Client: My target is a DNA polymerase beta domain protein region from Pyrobaculum: MTDVLLKALAQWRELATTVARAVKEVRPDAEVYVVGGAAESRLTVLSDIDIAVVLPEEPSREEAVGIIEEIFRRAEELGLPLYVPVEIHVVGPQGFQKLTRRGKAVKLSG

The starting minibinder is: DNDDASKSVSGGPMYFEVAPDQKGPVEVTMETDNFIYTAIFDPKTRKIKASVKDKDGNDVPILKAISSIKEDKDKKIVSLKTIIIVEQ

Predicted structure:
């Protein structure tokens, strides 16, 4: 594996960690997972950060919208660059099961 | 669809910069594993329009788009930020 790939993976993991910190500051009771292509590959160059925020119970639509807003505000304050492609899914346990039915999830410590 | 608790709410930010004298619309896309987000800035109206498609090409309704437009006269840029939030 080339040095370019190792540096890109390290940067990706640092950015994902920043998002996870933002999540835990907004909702300490949430679990945070990487999902999608990043969760299925450890050694490739990754294009986006795809995060599942799993609440203890299924959120209302309005609650989930507000959580996403606050997470991105906090992530920017923590230094997440504005140009980084990040997607956040806010789900409860049933929503998470549905989200991971077609792919893997890797838990982040945040 | 009565209280389908399995639905998820998802969102992502888009950021781009334009010149203060931008003449025509500017379109930017962000593709994730799940969606293709599009933001269009119209310099005449100074508004950002958003649309989202799934990976099959179907339109996804937007729950909320949270936009900000900031002009930096010293750097001669207009910064455009939008958070686009959808449900599936």
């Amino acid at each position: 594996m080339t040095d370019v790939l190792l540096k890109a993976l390290a940067q990706w993991r640092e950015l994902a960690t920043t998002v996870a910190r933002a999540v835990k500051e907004v909702r300490p009771d949430a679990e945070v997972y990487v999902v999608g292509g990043a969760a299925e590959s450890r050694l490739t160059v990754l294009s986006d950060i795809d995060i599942a925020v799993v609440l203890p119970e299924e959120p209302s639509r309005e609650e989930a919208v507000g959580i996403i807003e606050e997470i991105f505000r906090r992530a920017e304050e923590l230094g997440l660059p504005l140009y980084v492609p990040v997607e956040i899914h806010v789900v409860g346990p049933q929503g998470f099961q549905k989200l991971t039915r077609r792919g893997k999830a890797v838990k982040l410590s945040g | 669809d009565n209280d389908d608790a399995s639905k998820s709410v998802s969102g992502g930010p888009m950021y781009f910069e334009v010149a203060p004298d931008q003449k025509g619309p500017v379109e930017v896309t962000m593709e994730t594993d799940n969606f293709i987000y599009t933001a269009i800035f119209d310099p005449k109206t100074r508004k950002i329009k958003a649309s989202v498609k799934d990976k099959d090409g179907n339109d996804v309704p937007i729950l909320k788009a949270i936009s900000s437009i900031k002009e930096d006269k010293d750097k001669k840029i207009v910064s455009l930020k939008t958070i686009i939030i959808v449900e599936q």

How does it sit?

Consultant: The structures and all changes in binding are predictions, not measurements. The binder's first strand pairs with a target strand, making backbone hydrogen bonds from Val9 and Gly11 to target Val90 and Ile88. Binder Leu63, Ile83 and Ile85 cover a target helix bearing Val65, Ile68 and Phe72, flanked by salt bridges. Binder Thr32, Asn34 and Tyr37 all hydrogen bond to target Glu87.

Client: What does the binder edit L63Y do in strand 5?

Consultant: The modelled interaction gets weaker. Tyrosine lies against target Arg61 and Val65 as leucine does, but contacts disappear elsewhere, including the hydrogen bond from binder Ser10 to target His89. The bulkier ring may shift how the sheet sits.

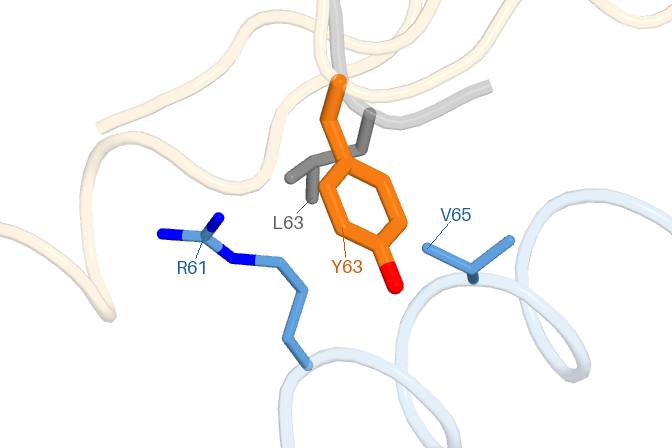
L63Y, with the old side chain gray, the new one orange, and target Arg61 and Val65 blue. Only one of the repeated predictions is pictured each time, with dashes for its possible hydrogen bonds; the discussion ignores those that don't recur across predictions.

Client: How about D33T, in a loop?

Consultant: The modelled interface holds steady. Aspartate hydrogen bonds to the backbone of target Gly37 but sits near the target's acidic Asp48 and Asp50. Neutral threonine bonds to Asp50 instead. Easing the repulsion may just offset losing the original bond.

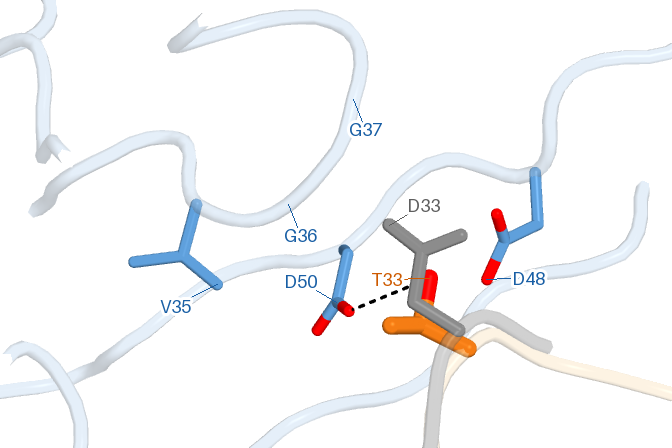
D33T near target Gly37, Asp48 and Asp50.

Client: And G11A, in the first strand?

Consultant: The modelled interface deteriorates. Alanine keeps the backbone bond to target Ile88 and adds contact with target Ile68 and Phe72. Extra contact need not help: the methyl group may crowd a space that suits glycine, which has no side chain.

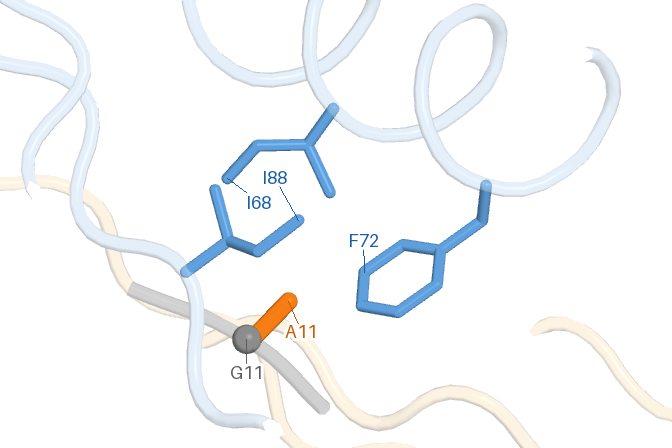
G11A with target Ile68, Phe72 and Ile88.

Client: What happens with V9L on that strand?

Consultant: It weakens the modelled interaction. Valine nestles against target Arg61, Ala64 and Val65 while its backbone pairs with target Val90. Leucine loses all this and only grazes target Ile68, Ile88 and His89. Valine's compact, strand-favoring shape probably fits better.

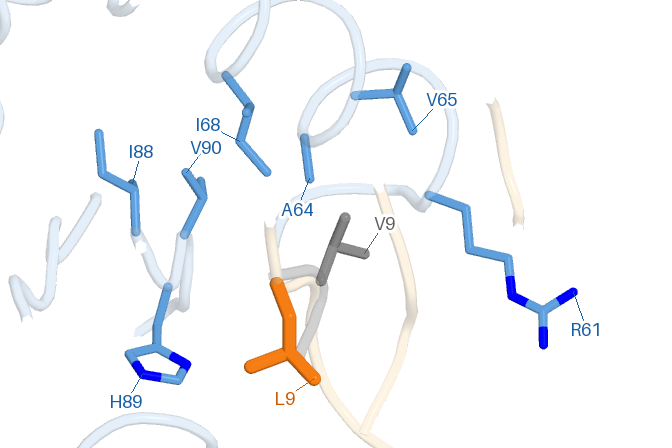
V9L among target Arg61, Ala64, Val65 and Val90.

Client: What about M30Y in strand 2?

Consultant: This candidate has a weaker modelled interaction. Both side chains rest on target Pro85, and binder Val9 even gains contact with target Ile68, so the contacts do not explain the result.

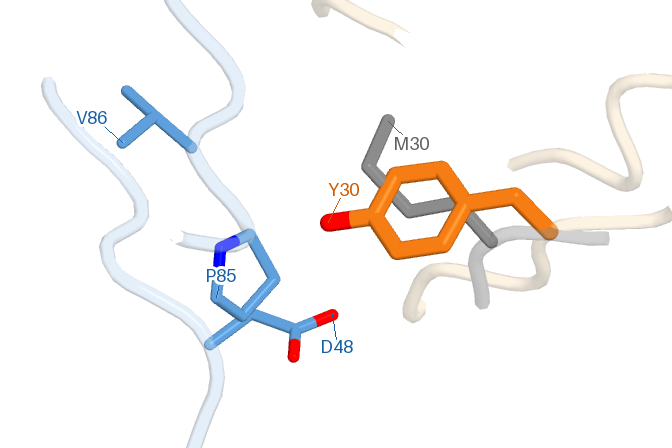
M30Y beside target Asp48, Pro85 and Val86.

Client: And S6T, in the loop before the first strand?

Consultant: The modelled interaction is about the same. Serine skims target Gly95 and Lys98, while threonine makes a backbone hydrogen bond to that lysine, with no evident benefit.

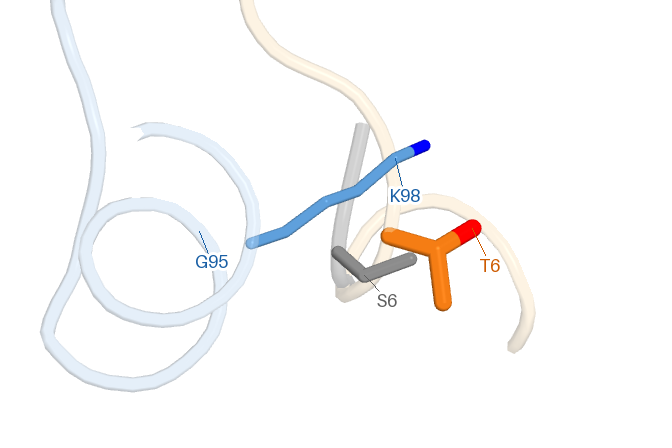
S6T with target Gly95 and Lys98.

Client: What does A5D do next door?

Consultant: It leaves the modelled interface comparable. Alanine only brushes target Glu58, and aspartate finds no lasting partner. Binder Asp4 gains a salt bridge to target Arg101, perhaps too exposed to water to add much.

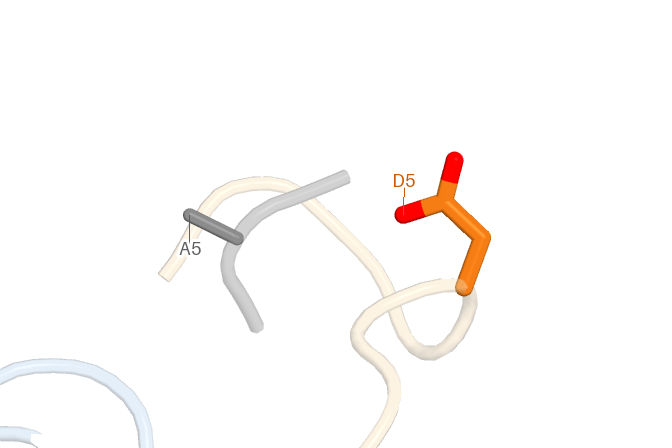
A5D, with the old binder overlaid on the new pose and no target residue near enough to draw.

Client: How does K76G fare in strand 6?

Consultant: There is no real change in the modelled interaction. Neither lysine nor glycine holds on to the target, which probably explains why the side chain is dispensable here.

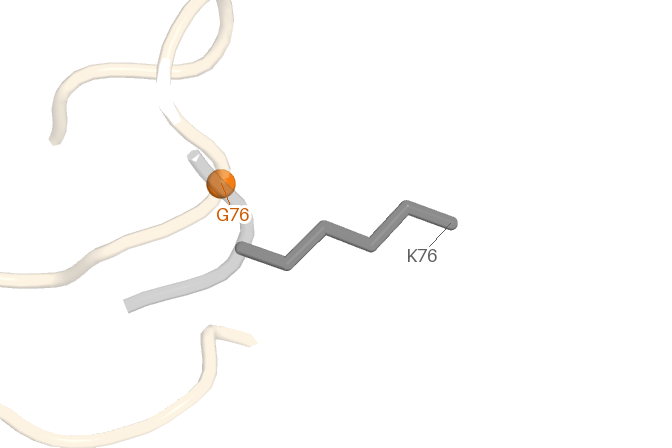
K76G, with no target residue within drawing range.

Client: And V9M, back in the first strand?

Consultant: The modelled interface deteriorates. Methionine retains the bond to target Val90 and contact with target Arg61 and Ala64, but both it and binder Leu63 lose target Val65. Binder Ser10 also stops resting against target His89. As with leucine, a longer side chain seems to fit poorly.

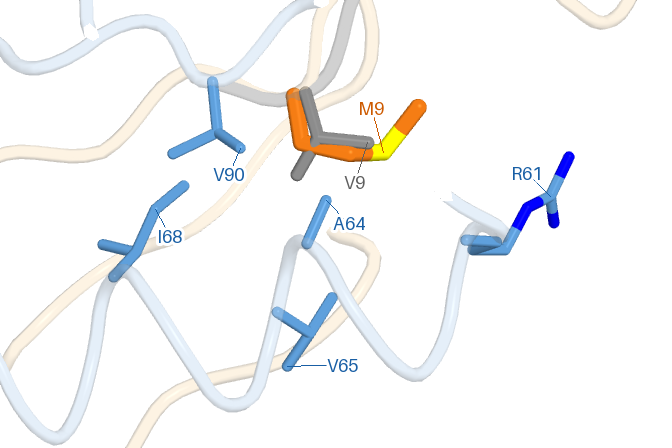
V9M among target Arg61, Ala64, Val65 and Val90.

Client: What comes of the loop edit A5N?

Consultant: The modelled interaction stays level. A glancing contact with target Glu58 gives way to an equally faint one with target Gln94. The starting design is still the parent sequence.

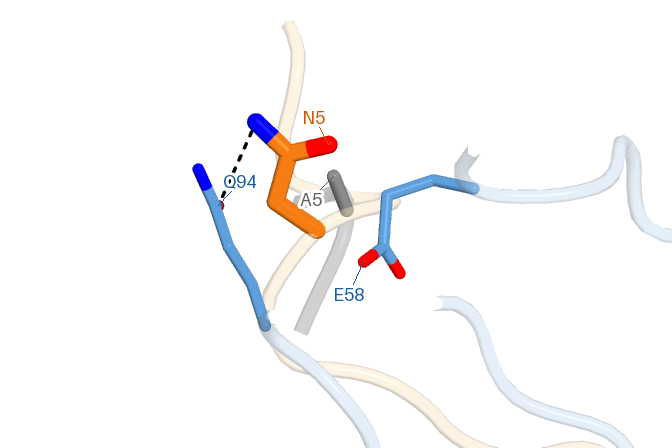
A5N with target Glu58 and Gln94.

Client: How about S8I in the first strand?

Consultant: The modelled interaction gets stronger. Serine hardly reaches target Val90 and Val91, whereas isoleucine settles against target Val91, Lys98 and Leu99. Its branched hydrocarbon probably covers a nonpolar patch that includes the lysine's long stem. Binder Ser6 also gains a backbone hydrogen bond to target Lys98. This candidate becomes the parent sequence.

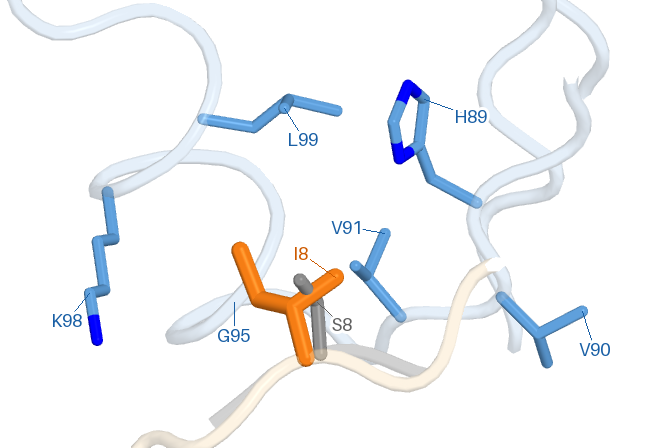
S8I beside target Val91, Lys98 and Leu99.

Client: What does I85L do in strand 6?

Consultant: It makes the modelled interaction weaker. Leucine still meets target Val65 and Ile68, but binder Lys64 loses its contact with that valine. Since the two side chains are isomers, the cause may be branching, with isoleucine better suited to a strand.

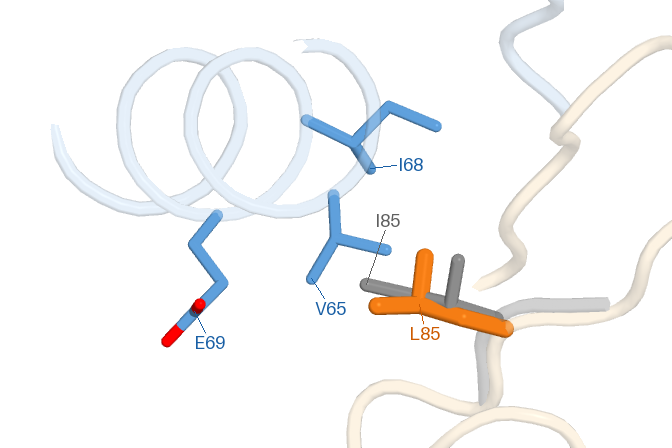
I85L with target Val65, Ile68 and Glu69.

Client: And K7R, just before the first strand?

Consultant: The modelled interface comes out about even. Lysine only grazes target Lys98; arginine hydrogen bonds to the backbone of target Pro59 and lies along target Ser60 and Arg61. That brings two positive charges together, and binder Ser6, Asn34 and Phe35 each lose a contact while others form. Gains and losses plausibly cancel.

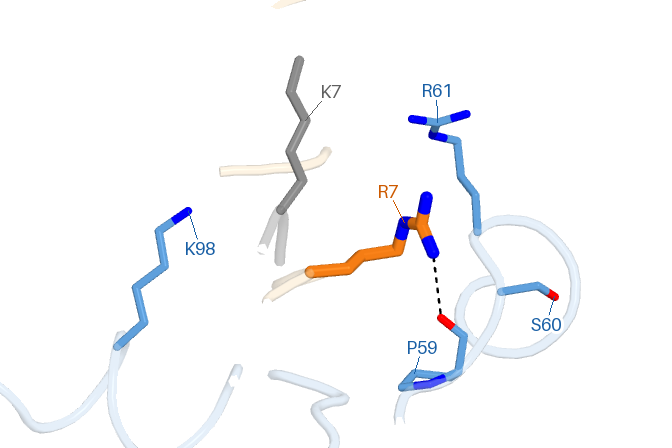
K7R near target Pro59, Ser60, Arg61 and Lys98.

Client: What about S6G in the same loop?

Consultant: The modelled interaction is essentially unchanged. The bond to target Lys98 survives, as it uses the binder's backbone and needs no side chain. Contacts elsewhere reshuffle, with binder Lys7 replacing Leu63 against target Arg61.

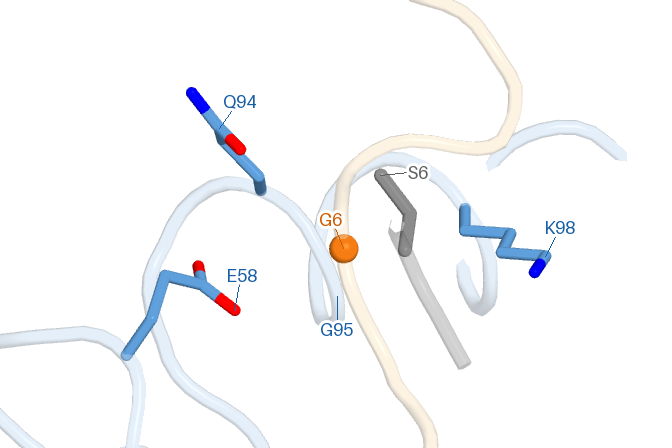
S6G with target Gln94, Gly95 and Lys98.

Client: And D1Y, at the binder's amino terminus?

Consultant: The modelled interface is much as before. Neither residue keeps contact with the target, so the aromatic ring apparently has nothing to cover.

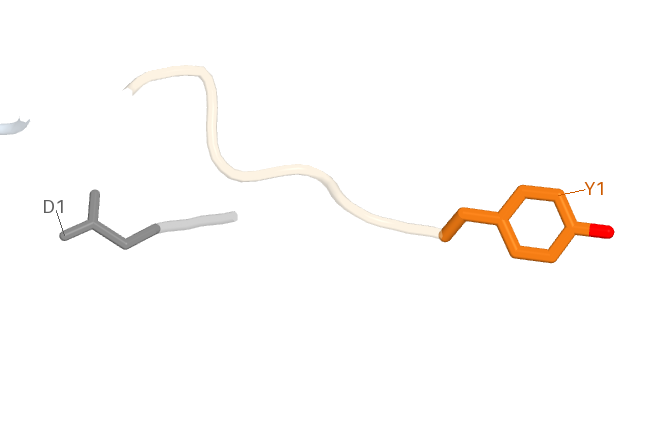
D1Y, with the old binder superimposed on the new pose and no target residue close enough to show.

Client: How does I8R fare in the first strand?

Consultant: The modelled interface deteriorates. Arginine keeps contact with target Val91 and Leu99 and adds a hydrogen bond to target His89, but loses target Lys98. A positive charge probably suits this greasy patch beside a lysine less well than isoleucine does. The parent sequence keeps Ile8.

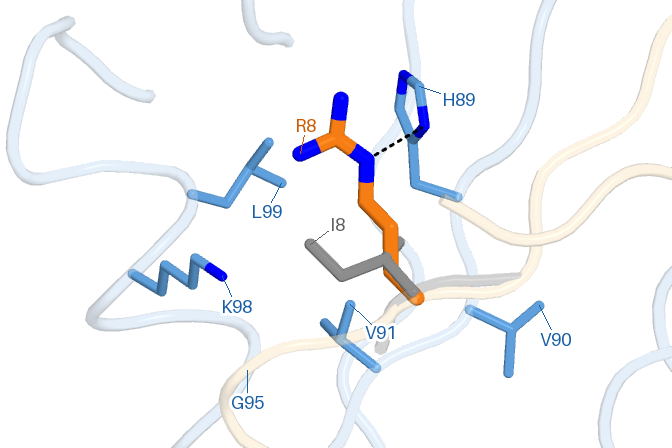
I8R among target His89, Val91, Lys98 and Leu99.

Client: What about P13Y, further along that strand?

Consultant: The modelled interaction stays about the same. Proline touches target Phe72 and Val86 but has no amide hydrogen to donate. Tyrosine pairs its backbone with target Val86, contacts target Phe72 and Leu80, and hydrogen bonds to target Glu76. Binder Phe35 loses target Glu87, though it is unclear why the gains bring no advantage. The parent sequence keeps proline.

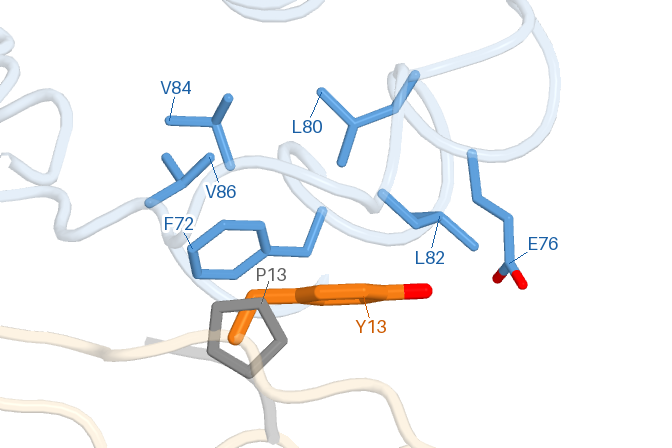
P13Y with target Phe72, Glu76, Leu80 and Val86.

Client: And P13M?

Consultant: The modelled interface improves, and this edit joins the parent sequence. Methionine forms the backbone bond to target Val86 that proline lacks, and lies against target Phe72 and Leu82. Tyrosine makes that bond too, so the difference probably lies in how the flexible, nonpolar side chain fits.

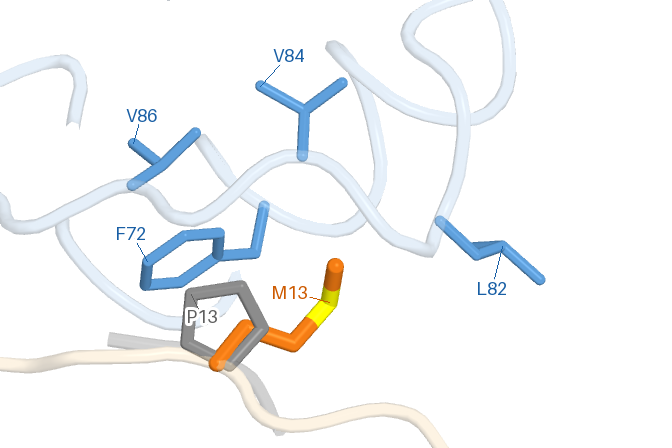
P13M with target Phe72, Leu82 and Val86.

Client: Which design is best overall?

Consultant: S8I/P13M, whose modelled interaction is far stronger than the starting design's and whose interface is predicted with confidence.

Its sequence is: DNDDASKIVSGGMMYFEVAPDQKGPVEVTMETDNFIYTAIFDPKTRKIKASVKDKDGNDVPILKAISSIKEDKDKKIVSLKTIIIVEQ

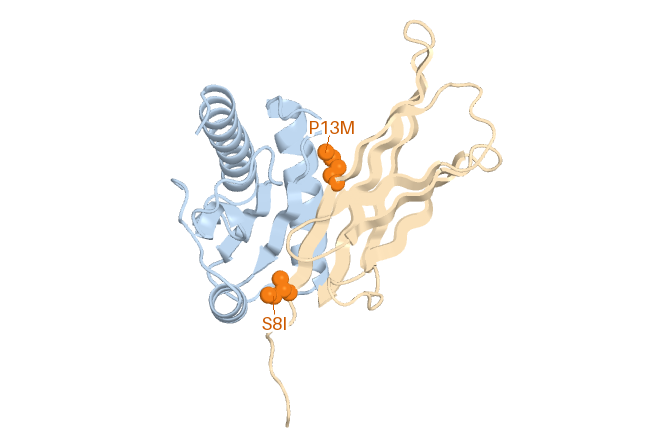
The whole final complex, with the target pale blue, the binder pale orange and the S8I/P13M side chains as orange spheres.

Client: So what does this target want from a binder?

Consultant: The predictions favor a strand whose backbone pairs with target Val86, Ile88 and Val90. Along it, they favor branched, nonpolar Ile8 for the patch at target Val91 and Leu99, compact Val9, tiny Gly11, and flexible Met13 against target Phe72 and Leu82.

Around that strand, they prefer binder Met30, Leu63 and Ile85 to the one alternative tried for each. The best model also retains the hydrogen bonds to target Glu87 and salt bridges to target Arg61, Glu69 and Glu76, though no candidate isolates their value.

They argue against longer side chains at binder position 9, even a methyl at 11, arginine at 8 and tyrosine at 30 or 63. Edits to the binder's opening loop make little predicted difference, and a close nonpolar fit appears to matter more than an extra hydrogen bond.